# Substitutions in a nanobody against a bacterial AMIN domain-containing protein

Target, an AMIN domain-containing protein from bacteria: MRRLGLSLMAAAMMLATPTLAHRGHGGLTVVVIDPATGGVTVTHRFAAHDVEPALVTVAPDAQPTLDDPAAVSALEAHLDRRFRLEVNGERIDLDHEETDLAGDNIRVDFAGTGTAGGAVRTVRVDLDFFPGVHDDQEQQVNIRAAGVTRTVVFRPGSPAQTVVFTR

Starting nanobody, numbered sequentially along the chain: QVKLEESGGGLVQAGGSLRLSCAASGRTSRILVMGWFRQTPGKERELVAAIFVKTGKTHYADSVKGRFTISRDNAKSTVYLQMNSLKPEDTAVYYCAAQRIAEPDYYWGPGTQVTVSS

Modelled complex:
Amino acid sequence: MRRLGLSLMAAAMMLATPTLAHRGHGGLTVVVIDPATGGVTVTHRFAAHDVEPALVTVAPDAQPTLDDPAAVSALEAHLDRRFRLEVNGERIDLDHEETDLAGDNIRVDFAGTGTAGGAVRTVRVDLDFFPGVHDDQEQQVNIRAAGVTRTVVFRPGSPAQTVVFTR
Amino acid sequence: QVKLEESGGGLVQAGGSLRLSCAASGRTSRILVMGWFRQTPGKERELVAAIFVKTGKTHYADSVKGRFTISRDNAKSTVYLQMNSLKPEDTAVYYCAAQRIAEPDYYWGPGTQVTVSS
Repeated sequence: MRRLGLSLMAAAMMLATPTLAHRGHGGLTVVVIDPATGGVTVTHRFAAHDVEPALVTVAPDAQPTLDDPAAVSALEAHLDRRFRLEVNGERIDLDHEETDLAGDNIRVDFAGTGTAGGAVRTVRVDLDFFPGVHDDQEQQVNIRAAGVTRTVVFRPGSPAQTVVFTR
Repeated sequence: QVKLEESGGGLVQAGGSLRLSCAASGRTSRILVMGWFRQTPGKERELVAAIFVKTGKTHYADSVKGRFTISRDNAKSTVYLQMNSLKPEDTAVYYCAAQRIAEPDYYWGPGTQVTVSS
């Protein structure tokens, strides 16, 4: 930090710092909405070490490892059930597309279709993937439409969040 | 990346038909949707038709519903646009487009001219 006599900046920086401050356990969700076709994609990304402890709860009938295809299938179904998306008030039914388990990170893709031909005005997101597993779990959601990105963050117990697009 | 090549454009009389083809090559495994846009000079590209690769669901602009049909050959990564009952208003450059999962930008072909004479 470093700036000058701005009250706002001083308040913002009381916790600025340092080296990279990790927020504990986190993931990233990217939502891409294409109003021309009505196409919607949702990609969830996690560190494998954040997901494997959750498999005890998420996949109780499987081995708690991403090496077990039954655990992966249960995870995919779980993510589908725990994520809801509305575009302009329309709920988007999402179907699983692909899962990539390469390396220390995983990616789970979903796709759906909304109403084509119109501006995206509002997007409502609700998610709660791993309640009770990590109390510092955080999921960042980047929502992209019409060249604009809006970001919201979910923690355990966060309510549904609505973002407004002006284009 | 994804390379798209259109064919099948040309000159046709009103009421006639044309069939456009678009072949996709390169990294085609994550393509979500393929389709056709068209553009007249001085206007933005507009969606004509789209087909979702996995589900086969289709979408059409209102101006072409009932006259145009989009279809796909999965074995060849090729999309077709059958254009029937053509009108002079259908005159445009037609562009094949593809969008990959989680990517906001389209891949585009170079375009093919369709001209419908009265």

All structures and binding outcomes described here were computed, not measured.

## Round 1: Ala102Gly and Pro104Ala

Ala102Gly and Pro104Ala, applied together in CDR3, yielded a tighter predicted binder. Gly102 kept the backbone hydrogen bond to target Thr41, while Ala104 grazed target Val32, as proline had, and also Arg144. Added flexibility may have helped the loop settle, though neither substitution could be credited alone. This variant became the baseline.

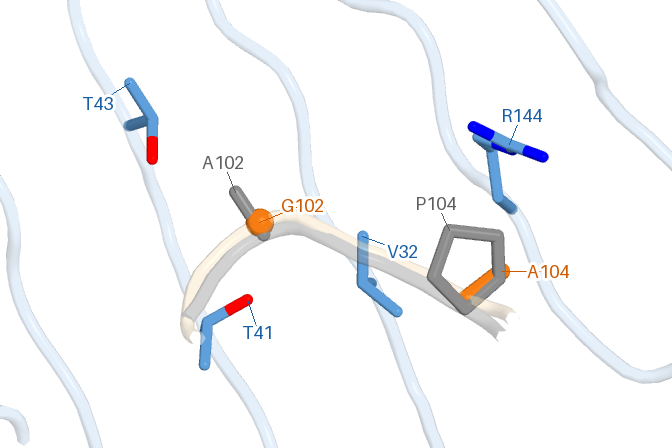
Ala102Gly and Pro104Ala near target Val32, Thr41, Thr43 and Arg144, with old side chains gray, new ones orange and target residues blue. Only one of the repeated predictions is pictured each time, with dashes for its possible hydrogen bonds; only those that persist from model to model count as bonds in the text.

## Round 2: Arg30Tyr

For the Arg30Tyr variant, binding was expected to be far weaker than the baseline's. In CDR1, Arg30 had formed salt bridges with target Glu98 and Asp109, despite lying against the like-charged Arg107. Tyrosine only packed against Glu98, suggesting that this acidic pair favored a positive partner. Arg30 was retained.

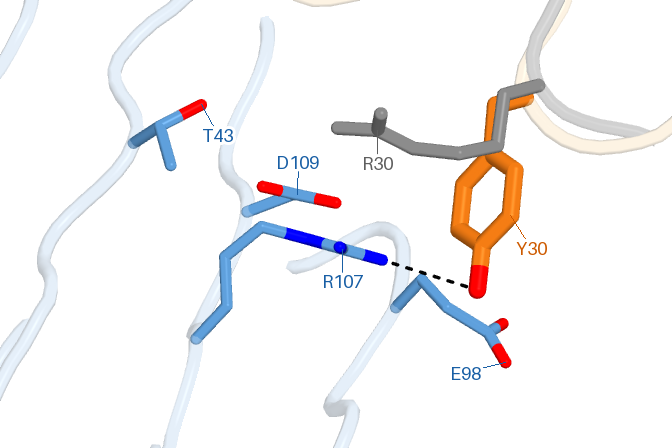
Arg30Tyr near target Glu98, Arg107 and Asp109.

## Round 3: Gln99Glu and Gly102Ser

Predicted binding after Gln99Glu and Gly102Ser, both in CDR3, was much weaker. Ser102 preserved the backbone bond to target Thr41 and added a hydrogen bond to Thr43. Gln99 had only brushed target Val32 and Asp34, whereas glutamate pressed a negative charge against Asp34. Repulsion was a plausible cause, although untested alone. Neither substitution was kept.

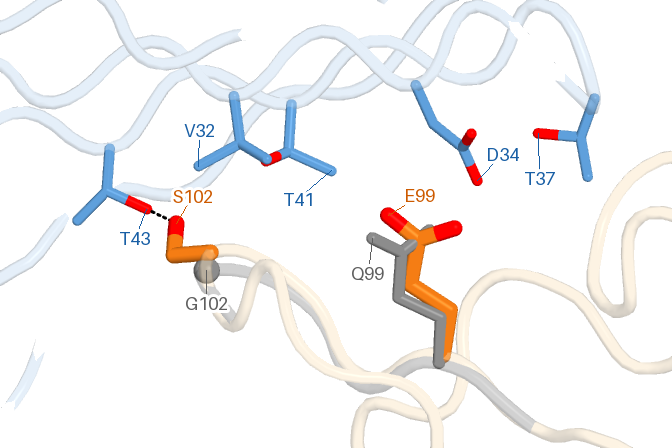
Gln99Glu and Gly102Ser near target Asp34, Thr41 and Thr43, with the old binder laid onto the new pose.

## Round 4: Tyr106Phe

Put simply, Tyr106Phe made the modelled nanobody stick less tightly. This CDR3 tyrosine had both packed against target Asp34 and hydrogen-bonded to it. Phenylalanine kept the packing and reached target Thr37, while binder Phe37 met target Ala36. These nonpolar gains apparently could not replace the hydroxyl's bond to the carboxylate, and Tyr106 stayed.

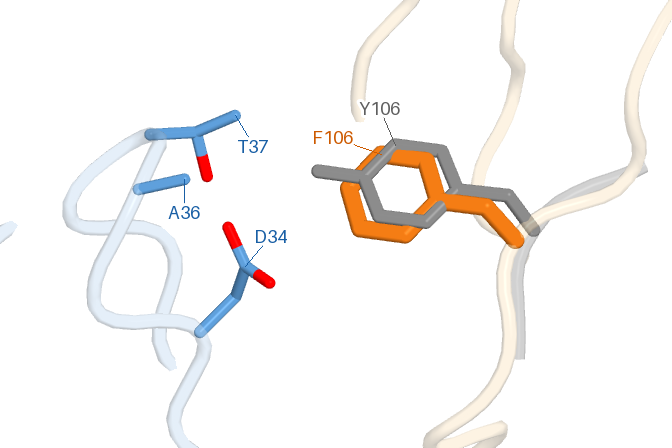
Tyr106Phe near target Asp34, Ala36 and Thr37.

## Round 5: Arg30Tyr and Gly102Ala

With Arg30Tyr and Gly102Ala, the target was predicted to be held far more weakly. Tyr30 now hydrogen-bonded to target Glu98, but both salt bridges were gone, and binder Phe52 lost contact with target Thr37. Ala102 maintained the backbone bond to target Thr41. Since Arg30Tyr alone had been costly, it probably accounted for much of the decline. The baseline stood.

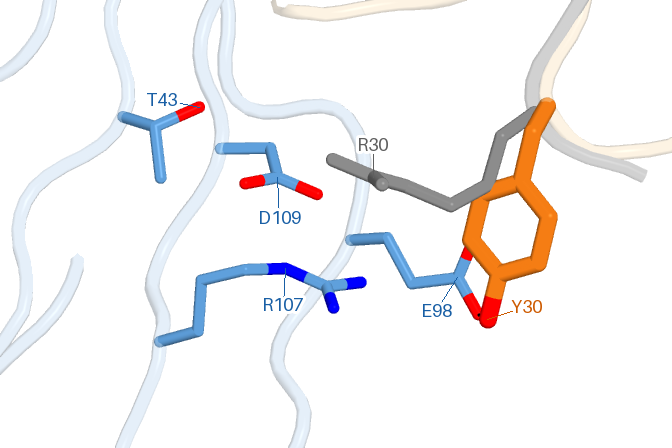
Arg30Tyr near target Glu98, Arg107 and Asp109.

## Round 6: Lys57Pro and Ala104Val

Lys57Pro and Ala104Val together yielded a looser predicted binder. In CDR3, valine turned glancing contacts with target Val32 and Arg144 into fuller packing. In CDR2, proline gave up lysine's contact with target Thr113, and nearby binder Lys54 lost its hydrogen bond to the backbone of target His96. Proline's constrained backbone may have disturbed CDR2, but the two effects were not separated. Both substitutions were dropped.

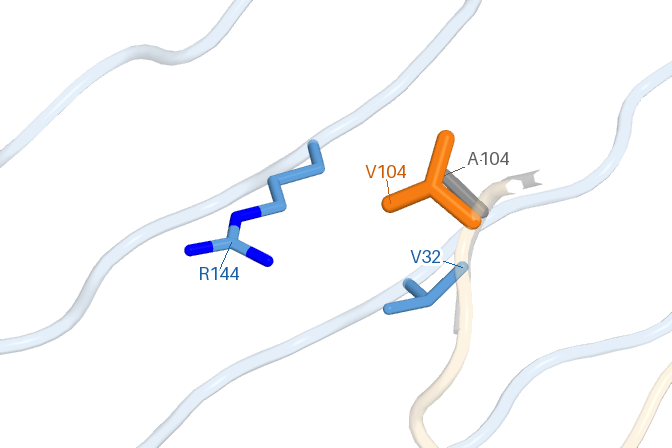
Ala104Val near target Val32 and Arg144.

## Round 7: Phe52Ser

For Phe52Ser, binding was expected to fall far below the baseline's. The CDR2 phenyl ring had rested across target Thr37, Gly39 and Thr113, where a glycine leaves room for a flat side chain to approach the strand. Serine was presumably too small to cover this patch, but no reliable bound arrangement emerged to confirm it. Phe52 remained.

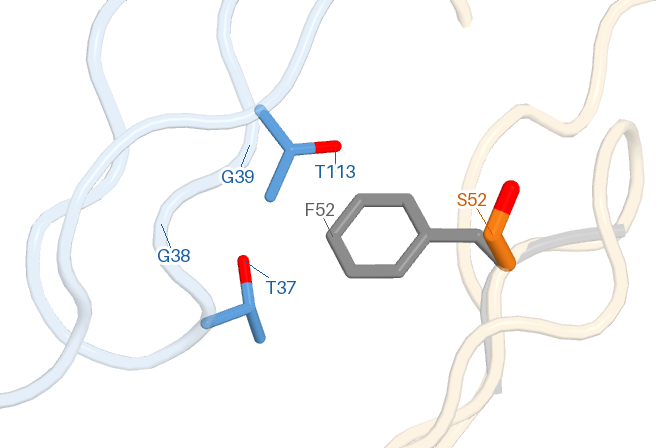
Phe52Ser near target Thr37, Gly39 and Thr113, with the variant laid onto the earlier design's pose.

## Round 8: Lys54Tyr and Ala104Gly

Computed binding after Lys54Tyr and Ala104Gly was much weaker. Lys54 of CDR2 had hydrogen-bonded to the backbone of target His96 and formed a salt bridge with Glu97, while Ala104 had lightly touched target Val32 and Arg144. Losing the charge or loosening CDR3 further could each have mattered, but the variant's placement was too uncertain to tell. The pair was set aside.

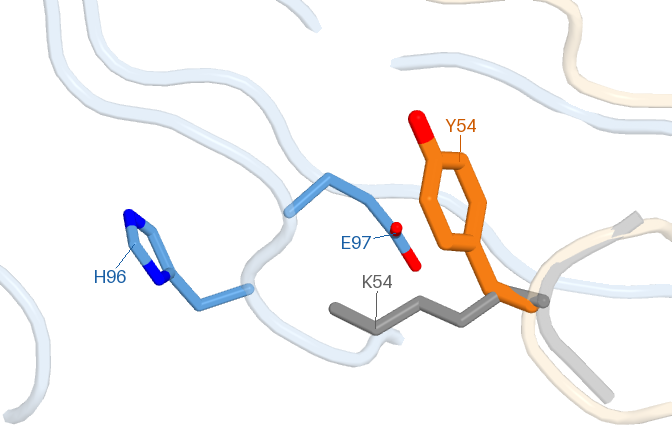
Lys54Tyr near target His96 and Glu97.

## Round 9: Phe52Met and Gln99Pro

Phe52Met and Gln99Pro made the nanobody stick far less tightly in the prediction. Flexible methionine replaced the ring that had covered target Thr37, Gly39 and Thr113, and proline constrained CDR3 where glutamine had skimmed target Val32 and Asp34. The complex could not be modelled with confidence, leaving either substitution a possible cause. The baseline was unchanged.

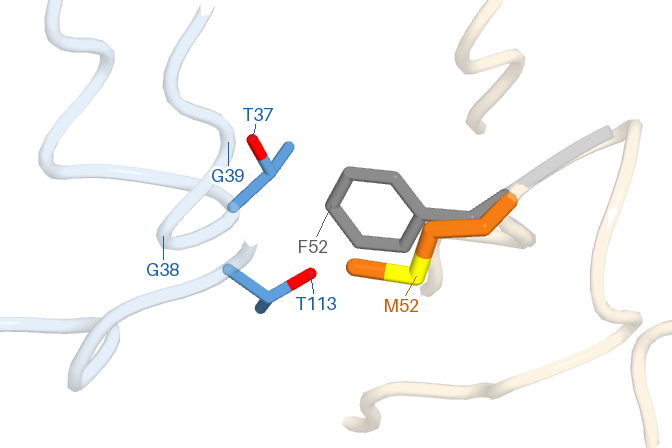
Phe52Met near target Thr37, Gly39 and Thr113, with the variant laid onto the earlier design's pose.

## Round 10: Phe52Trp

Had Phe52Trp been adopted, the predicted hold on the target would have been far weaker. Tryptophan still met target Thr37 and Thr113 but no longer Gly39. Binder Lys57 also lost target Thr113, although binder Phe37 gained target Ala36. Taken with the serine result, this suggested a site suited to the size and shape of phenylalanine, which was kept.

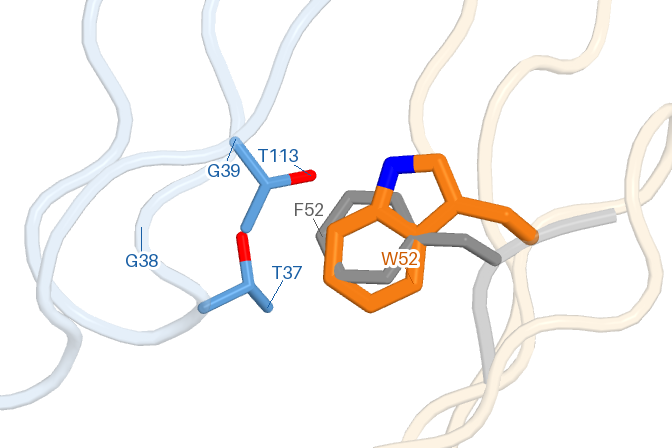
Phe52Trp near target Thr37, Gly39 and Thr113.

## Round 11: Arg30Gln

Arg30Gln, applied to the baseline, yielded a much looser predicted binder. Glutamine packed against target Glu98 and hydrogen-bonded to it, and binder Gln99 moved into contact with target Asp34. Arginine's salt bridges to Glu98 and Asp109 were lost, however, and a neutral hydrogen bond seemed a poor replacement. The substitution was discarded.

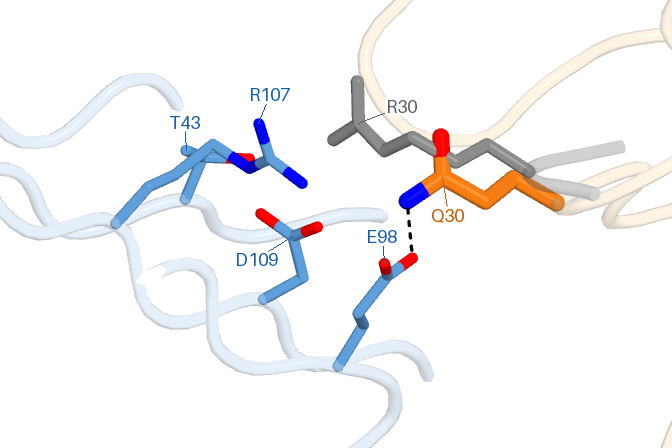
Arg30Gln near target Glu98, Arg107 and Asp109.

## Round 12: Arg30Val

The Arg30Val variant was expected to bind far more weakly than the baseline. Short and nonpolar, valine scarcely reached target Glu98 and made none of arginine's contacts with Arg107 or Asp109. Aromatic, polar and aliphatic replacements had all fared poorly, pointing to a need for positive charge and perhaps length. Arg30 stayed.

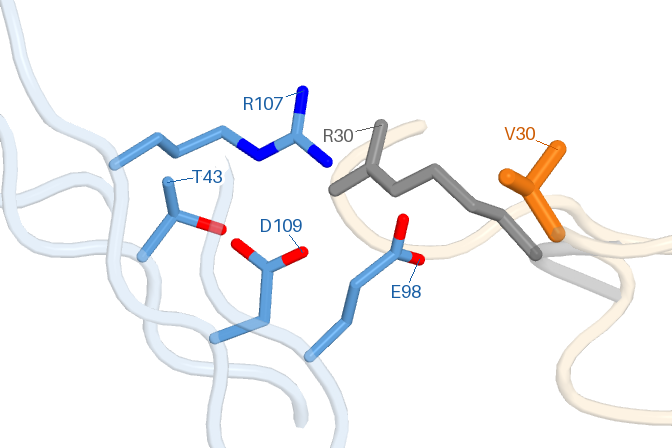
Arg30Val near target Glu98, Arg107 and Asp109.

## Round 13: Leu32Phe

Predicted binding after Leu32Phe was stronger. This CDR1 leucine had packed against target Thr41, and the broader ring covered Gly39 as well. Binder Lys57 gained a hydrogen bond to target Thr113. Meanwhile, binder Arg30 came near target Arg45 and gave up its salt bridge to Glu98 while keeping that to Asp109. The benefit may have come from the wider packing or from these adjustments elsewhere. This variant became the baseline.

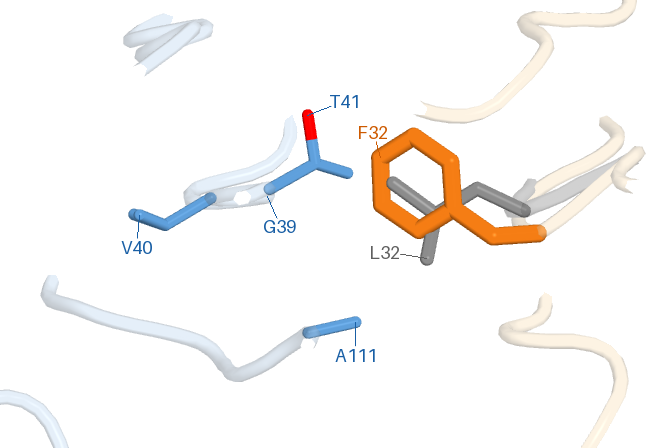
Leu32Phe near target Gly39, Val40, Thr41 and Ala111.

## Round 14: Phe32Asn

Put simply, Phe32Asn left the modelled nanobody sticking about as tightly as before. Asparagine packed against target Thr41 but not Gly39, much as leucine had. The ring's extra contact therefore appeared dispensable, and the contacts did not explain why asparagine matched phenylalanine when leucine had not. With no clear gain, Phe32 was retained.

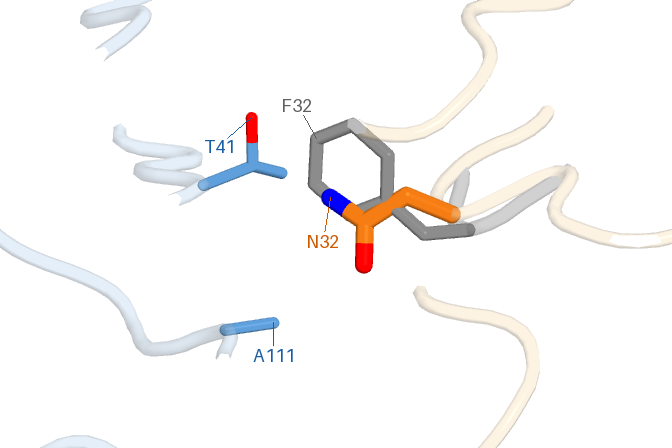
Phe32Asn near target Thr41 and Ala111, with the old binder laid onto the new pose.

## Round 15: Ala50Leu

With Ala50Leu, the target was predicted to be held much more weakly. Both side chains at this CDR2 position packed against target Thr37, but leucine disrupted other contacts: binder Phe52 lost Thr37, Phe32 lost target Gly39, and Lys57 lost its hydrogen bond to target Thr113. Only binder Lys54 gained packing, against target Glu97. The extra bulk probably wedged the surfaces apart, and Ala50 remained.

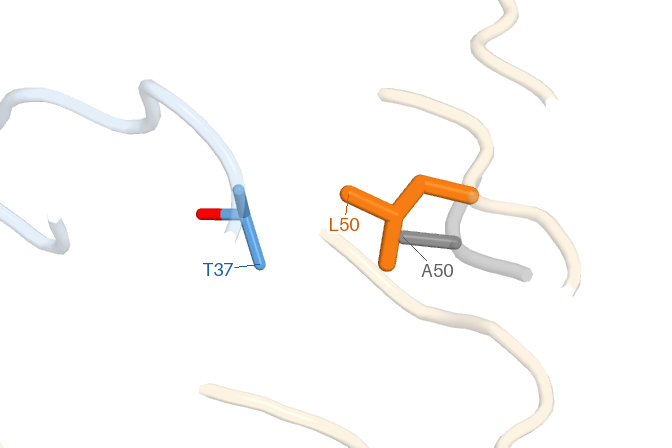
Ala50Leu beside target Thr37.

## Round 16: Gly102Glu and Glu103Trp

Gly102Glu and Glu103Trp, applied together in CDR3, yielded a predicted binder roughly equivalent to the baseline. Glu102 kept the backbone bond to target Thr41, packed against Val30 and Thr43, and formed a salt bridge with Arg45. Trp103, like the glutamate before it, only grazed target Val32. The new contacts brought no net benefit, perhaps because exposed salt bridges compete with water or because tryptophan offset them. The pair was not adopted.

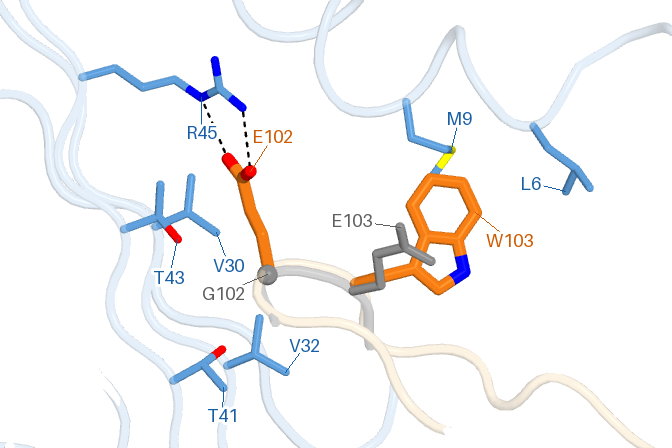
Gly102Glu and Glu103Trp near target Val30, Val32, Thr41, Thr43 and Arg45.

## The resulting design

The best design overall carried Leu32Phe, Ala102Gly and Pro104Ala. It was predicted to bind far more strongly than the starting nanobody, and its interface was modelled with confidence.

Its sequence: QVKLEESGGGLVQAGGSLRLSCAASGRTSRIFVMGWFRQTPGKERELVAAIFVKTGKTHYADSVKGRFTISRDNAKSTVYLQMNSLKPEDTAVYYCAAQRIGEADYYWGPGTQVTVSS

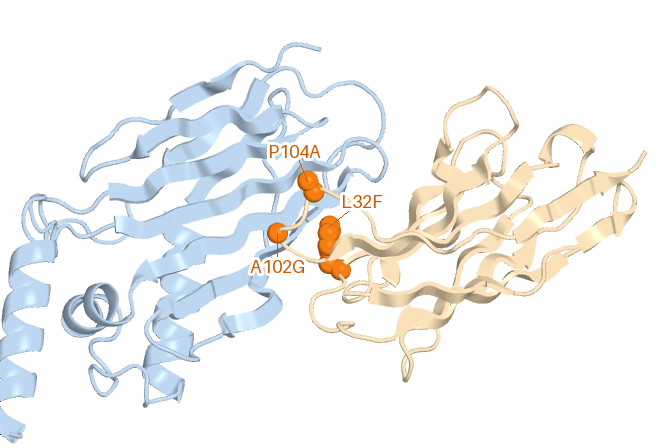
The whole final complex, with the target pale blue, the binder pale orange and the side chains that differ from the start shown as orange spheres.

## What the target wants from a binder

The predictions favored a close fit around target Thr37, Gly39 and Thr113, with a small alanine at binder position 50 and phenylalanine at 52. They also favored two polar anchors: Arg30, paired with target Asp109, and Tyr106, hydrogen-bonded to target Asp34.

Binder Lys54 and Lys57 bonded to target His96 and Thr113, although they were replaced only alongside other substitutions. Leu47, His59 and Ile101 supplied further packing and were never varied.

Other binder positions allowed more choice. Phenylalanine and asparagine served about equally at 32. Every residue tried at 102 kept the backbone bond to target Thr41, and glycine there, combined with alanine at 104, was favored over the starting pair.

The predictions argued against a neutral residue at 30, added bulk at 50, a much smaller or larger side chain at 52, and removal of the hydroxyl at 106. More tentatively, because the evidence came from paired substitutions, they disfavored proline at 57 or 99 and a negative charge facing target Asp34.